A lone arginine, flanked by tyrosines on a largely helical face, is the most distinctive residue of the site studied here. It offers a binder a full positive charge right beside aromatic surface. The site belongs to the N-acetyltransferase GCN5, and the binder is a 68-residue minibinder.

Target sequence: MKNLNLLINKLYSKNHNEAYKTFLFLENESLKSNITYCFFDSFLEMIDNENSYIRTRGLLLISANAQWDIDNKIEINIDSILSHIVDKKPSVSRMFIKSIPNITKYKENLINRIKMELSNADISIYNNNMKPLVEKDINDTLSNIS

Starting binder sequence: MKDFTELQQEILAYLKKDFKNPTEELYKLIDELEGKNPEQSMHVLDVLDDVDDEEEDQIKAIEAFFQQ

The arginine is Arg57 of the target, with Tyr20 and Tyr53 close by. In the starting complex, Glu39 of the binder formed a salt bridge with it. Further along, the target presented two more basic residues, Arg94 and Lys98, then a greasier patch around Met95, Met130 and Leu133, and finally a polar loop, Asn127 to Asn129. Binder helix 3 crossed most of this surface, with Met42 among Tyr53, Thr56, Ser91, Val92 and Met95. Every structure and every binding outcome below was computed, not measured, and any of them could be mistaken. Each design was compared with the running best, which at first was the starting binder.

### Design 1: L45A

Against the running best, L45A was predicted to leave a poorer binder, and it was not carried forward. Leu45 sat on helix 3 of the binder, with its side chain against Met130 of the target. Ala45 still reached Met130, but with a much smaller side chain. Glu39 also lost its contacts with His16, while Tyr27 gained a hydrogen bond to the backbone of Asn129. The likeliest reason for the decline is the loss of hydrophobic bulk beside Met130.

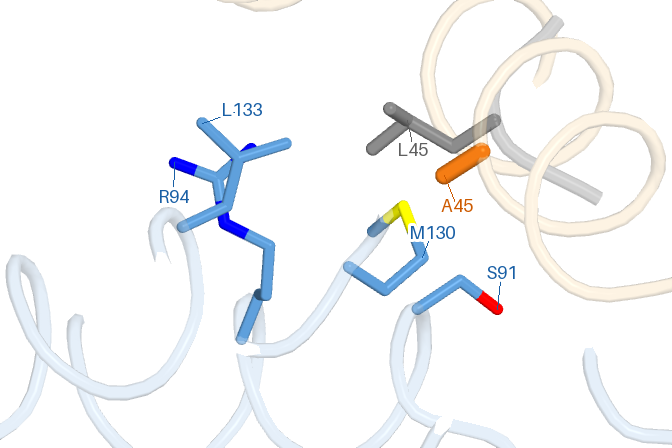
Close-up of L45A near target residues Ser91, Arg94, Met130 and Leu133, with the old side chain in gray, the new one in orange and the target's residues in blue. The close-ups each come from a single predicted structure, whose polar contacts are dashed; the description keeps to bonds found in a majority of the models.

### Design 2: T23I

For the T23I variant, the predicted binding affinity improved, and the mutation was carried forward. Thr23, on helix 2, had no steady contact with the target. Ile23 made only a marginal one, with Asn129. Larger changes appeared elsewhere: Met1 of the binder now lay against Asn17 and Tyr20 and formed a backbone hydrogen bond to Asn17. In exchange, Pro38 lost its packing against Tyr20, Phe65 left His16, and the side chain of Asp49 lost its hydrogen bond to Asn127. Isoleucine is more hydrophobic than threonine, but the slight contact at position 23 does not by itself account for the gain.

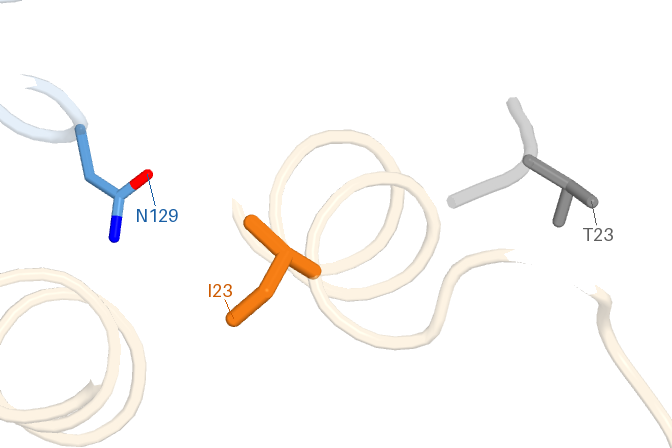
Close-up of T23I near target residue Asn129, with the old binder laid onto the new pose.

### Design 3: L26A

Following L26A, the binder–target complex showed strongly impaired binding in the prediction, and Leu26 was kept. This helix 2 residue had no steady contact with the target, as leucine or as alanine. The Met1 contacts with Asn17 and Tyr20 disappeared, although Asp31 gained a salt bridge with Arg94. Since the side chain did not face the target, a plausible inference is that leucine's bulk helped hold the binder's own fold together. The interface contacts cannot confirm this.

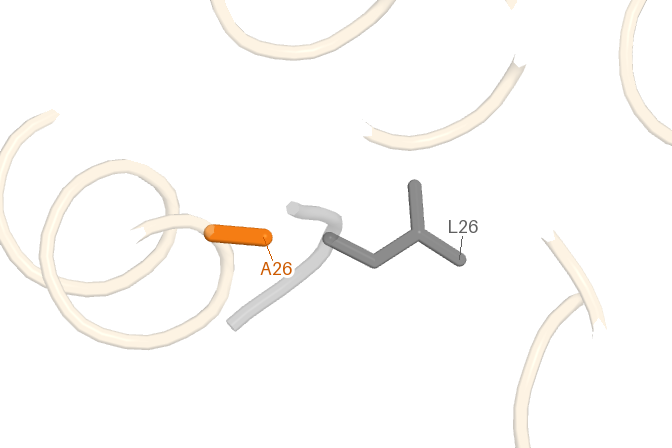
Close-up of L26A, where no target residue is near enough to be drawn.

### Design 4: N37T

The N37T variant was predicted to bind the target far worse, and it was dropped. Asn37 occupied the loop leading into helix 3, where it rested against Tyr20 of the target. With threonine there, the model gave no placement reliable enough to read contacts from. The two side chains are both polar and similar in size, so simple chemistry does not explain so large a loss.

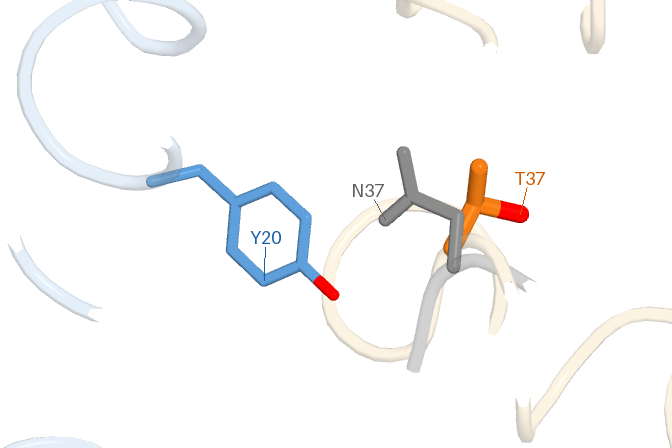
Close-up of N37T near target residue Tyr20.

### Design 5: E34Q

E34Q made predicted binding much weaker, so Glu34 stayed. On helix 2, this glutamate formed salt bridges with two basic target residues, Arg94 and Lys98. Gln34 kept only faint contact with Met95 and Lys98. The backbone hydrogen bonds from Met1 to Asn17 and from Leu48 to Asn127 were lost as well. Glutamine is nearly the same size as glutamate but carries no charge, so the missing negative charge is the probable cause.

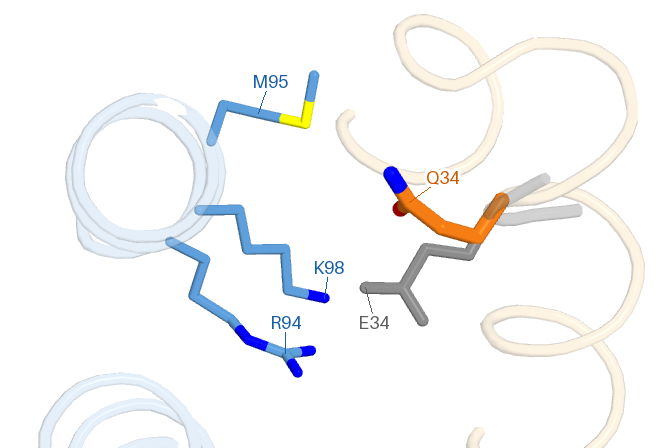
Close-up of E34Q near target residues Arg94, Met95 and Lys98.

### Design 6: E39Y

Against the running best, E39Y was predicted to leave a far poorer binder, and it was rejected. Glu39, on helix 3, paired with Arg57 through a salt bridge, hydrogen-bonded to His16 and lay against Tyr20 and Tyr53. Tyr39 stayed beside both tyrosines and formed a hydrogen bond to Arg57, but the salt bridge and the His16 contacts were gone. Met42 also lost its contact with Val92. Tyrosine added aromatic surface but brought no negative charge for Arg57, which probably explains much of the loss.

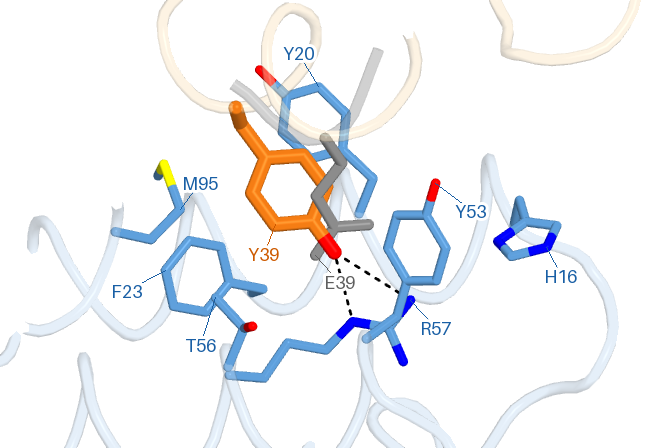
Close-up of E39Y near target residues His16, Tyr20, Tyr53 and Arg57.

### Design 7: L45R

For the L45R variant, the predicted binding affinity declined sharply, and Leu45 was retained. In the running best, Leu45 lay against Ser91, Arg94 and Met130 of the target. The model could not place the arginine variant with confidence, so its contacts are unknown. Arginine would bring a positive charge close to the target's own Arg94 and give up the hydrophobic match to Met130. Together with L45A, this suggests that the position favors a hydrophobic side chain larger than alanine.

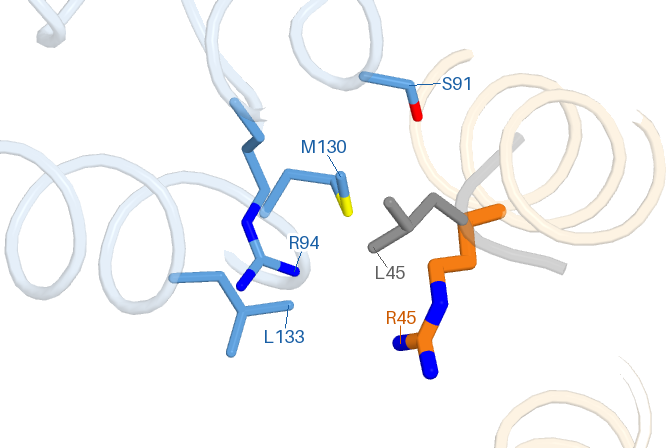
Close-up of L45R near target residues Ser91, Arg94, Met130 and Leu133.

### Design 8: D53S

Following D53S, the binder–target complex showed impaired binding in the prediction, and the mutation was not kept. Asp53 sat in a loop of the binder, within marginal reach of Asn128 and Asn129. Ser53 had no steady contact with the target. Met1 also lost its contacts with Asn17 and Lys21, while Pro38 regained packing against Tyr20. Serine is shorter than aspartate and uncharged, which may explain the lost local contact, but the contacts do not show how much that mattered beside the changes at Met1.

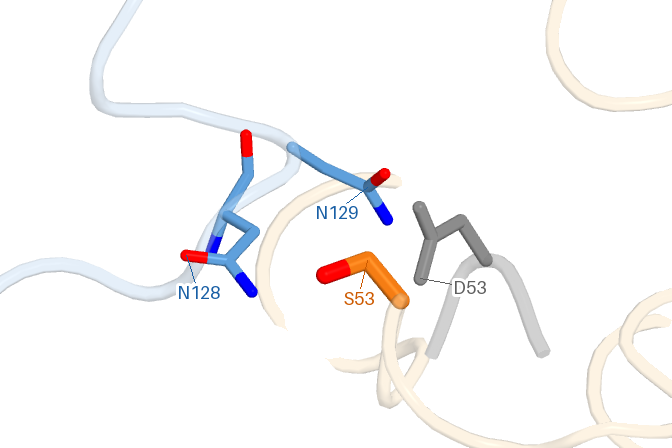
Close-up of D53S near target residues Asn128 and Asn129.

### Design 9: F4M

The F4M variant was predicted to bind the target worse, and it was dropped. Phe4, on helix 1, lay against His16 and Tyr53 of the target. Met4 touched the same two residues, so a list of contacts shows no difference. What changed was the character of the side chain: methionine is hydrophobic but not aromatic, and an aromatic ring may suit the two aromatic neighbors better.

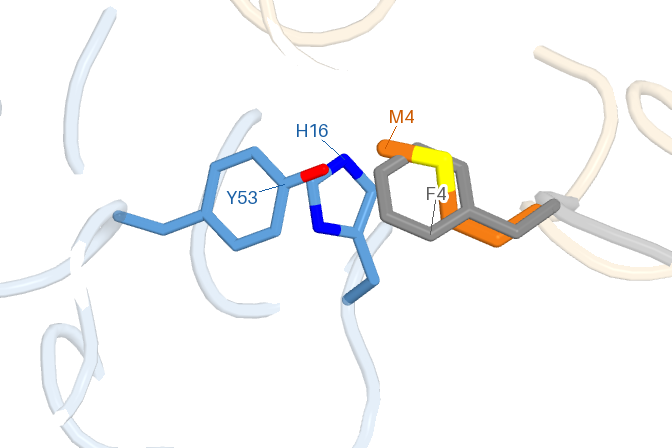
Close-up of F4M near target residues His16 and Tyr53.

### Design 10: F4I

F4I made predicted binding weaker, and Phe4 remained in place. Ile4 kept its packing against His16 but lost Tyr53. Like methionine, isoleucine is hydrophobic without being aromatic, and it is also smaller than phenylalanine. Both substitutions therefore fit the inference that the ring of Phe4 was useful here.

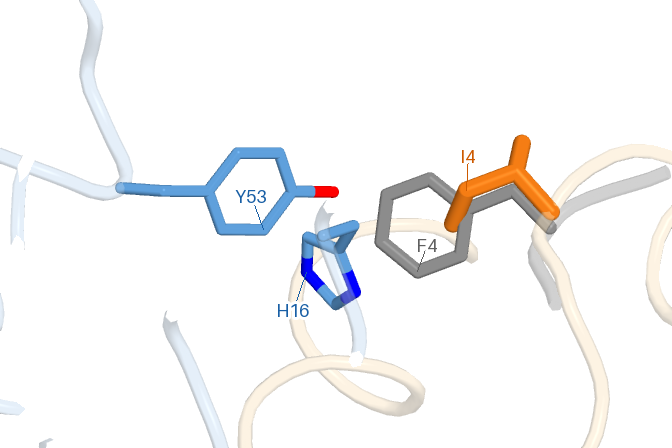
Close-up of F4I near target residues His16 and Tyr53.

### Design 11: P38I

Against the running best, P38I was predicted to leave a better binder, and it was carried forward alongside T23I. Pro38, on helix 3, had only slight contact with Tyr20 and Met95. Ile38 packed firmly against Tyr20 and formed a backbone hydrogen bond to it, though it gave up Met95. Tyr27 also gained packing against Asn129. The larger hydrophobic side chain of isoleucine probably covered Tyr20 better.

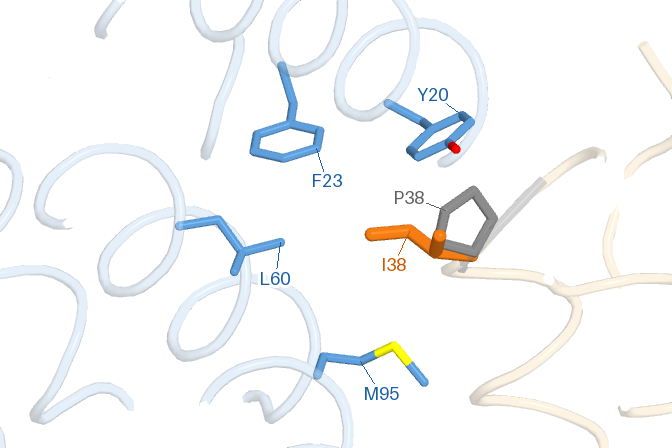
Close-up of P38I near target residues Tyr20, Phe23, Leu60 and Met95.

### Design 12: E39D

For the E39D variant, the predicted binding affinity held steady, and the running best kept Glu39. Asp39 preserved the salt bridge with Arg57 and the packing against Tyr20 and Tyr53. Met42 gained contact with Ser52. Aspartate is one carbon shorter than glutamate but has the same charge, which would explain why so little changed. Set beside E39Y, the result points to negative charge as the important feature.

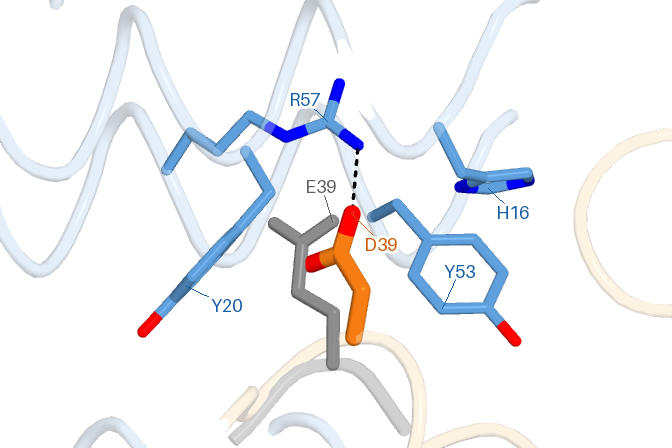
Close-up of E39D near target residues His16, Tyr20, Tyr53 and Arg57.

### Design 13: L26A, with Ile38 present

Following L26A in this newer background, the complex again showed strongly impaired binding in the prediction, and Leu26 was kept. Neither side chain had steady contact with the target. Backbone hydrogen bonds from Met1 to Asn17 and from Leu48 to Asn129 were lost, as was Tyr27's packing on Asn129. Asp50 gained a salt bridge with Lys89, without rescuing the design. A supporting role for leucine inside the binder remains the simplest inference.

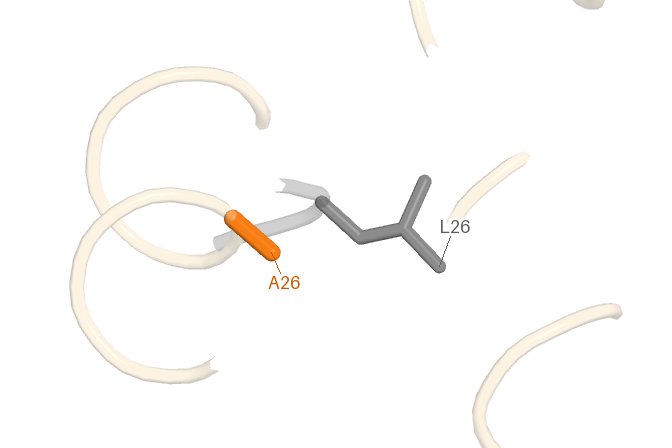
Close-up of L26A in the newer background, where no target residue is near enough to be drawn.

### Design 14: Y14E

The Y14E variant brought no predicted gain and no loss, and it was not adopted. Tyr14, on helix 1, had no steady contact with the target, and neither did Glu14. The swap from an aromatic side chain to a charged one was drastic, so the position is probably tolerant and away from the interface.

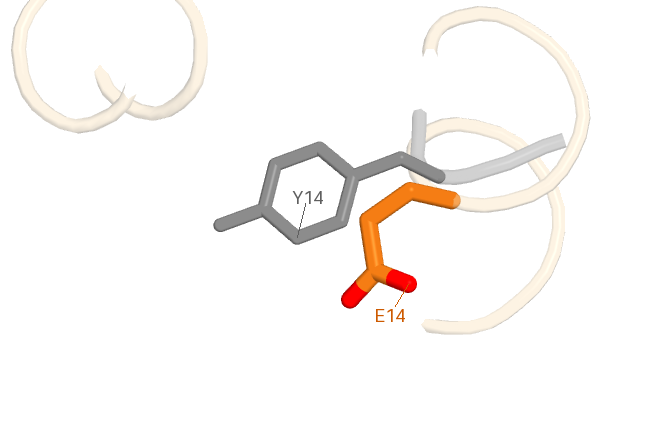
Close-up of Y14E, where no target residue is near enough to be drawn.

### Design 15: E34F

E34F made predicted binding weaker, and Glu34 stayed. The glutamate's salt bridges with Arg94 and Lys98 were replaced by packing of Phe34 against Met95 and Lys98. Phenylalanine offered more hydrophobic surface but no negative charge. As with E34Q, losing that charge beside two basic residues is the likely reason.

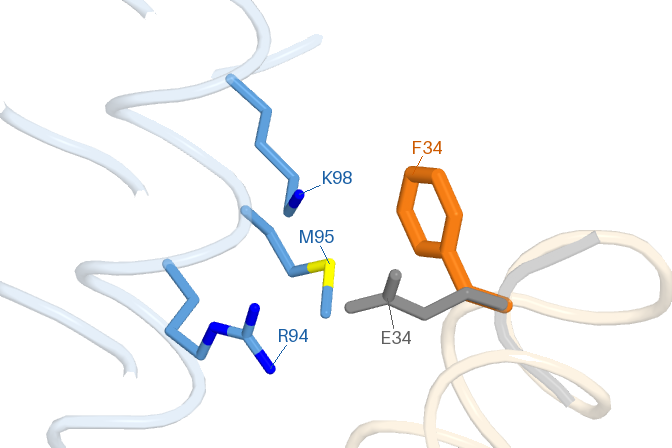
Close-up of E34F near target residues Arg94, Met95 and Lys98.

### Design 16: Y27Q

Against the running best, Y27Q was predicted to leave the binder essentially unchanged, and it was not adopted. Tyr27, on helix 2, packed against Asn129 and Leu133 and hydrogen-bonded to the backbone of Asn129. Gln27 held no steady contact with the target. Glu34 gained packing on Lys98 but lost its salt bridge with Arg94. The contacts do not explain why these losses cost so little.

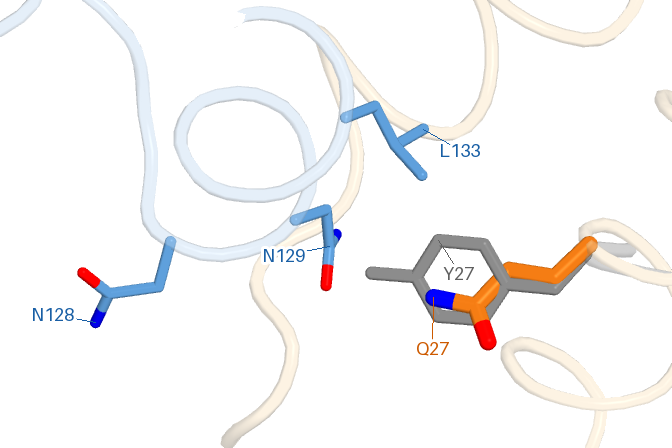
Close-up of Y27Q near target residues Asn128, Asn129 and Leu133.

### The final design

The best design overall carried T23I and P38I, and it was predicted to bind far better than the starting binder.

Final binder sequence: MKDFTELQQEILAYLKKDFKNPIEELYKLIDELEGKNIEQSMHVLDVLDDVDDEEEDQIKAIEAFFQQ

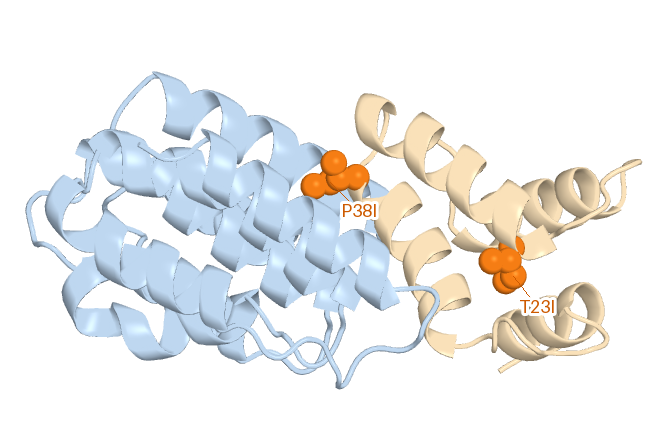
The whole final complex, with the target in pale blue, the binder in pale orange and the side chains changed by T23I and P38I as orange spheres.

### What this target wants from a binder

The predictions favored negative charge opposite the target's basic residues. Position 39 needed an acid for Arg57, and glutamate and aspartate served about equally, whereas tyrosine did not. Position 34 favored glutamate, facing Arg94 and Lys98, over both neutral glutamine and hydrophobic phenylalanine.

Hydrophobic side chains suited the surfaces between these charges. Position 45 favored leucine near Met130, with alanine apparently too small and arginine worse still. Position 4 favored phenylalanine beside His16 and Tyr53, and position 38 favored isoleucine over proline against Tyr20. Isoleucine at position 23 also helped, for reasons the contacts leave unclear.

Some positions mattered without an obvious contact to explain it. Leu26 is best left alone, Asn37 did not tolerate threonine, and Asp53 was preferred to serine. Positions 14 and 27 looked more permissive in the single change tried at each. Met42, His43, Asp46, Leu48 and Asp49 filled out the modelled interface but were never varied, so their importance remains untested. Above all, the predictions advise against removing the acids that face Arg57, Arg94 and Lys98, and against trimming or charging the leucine beside Met130.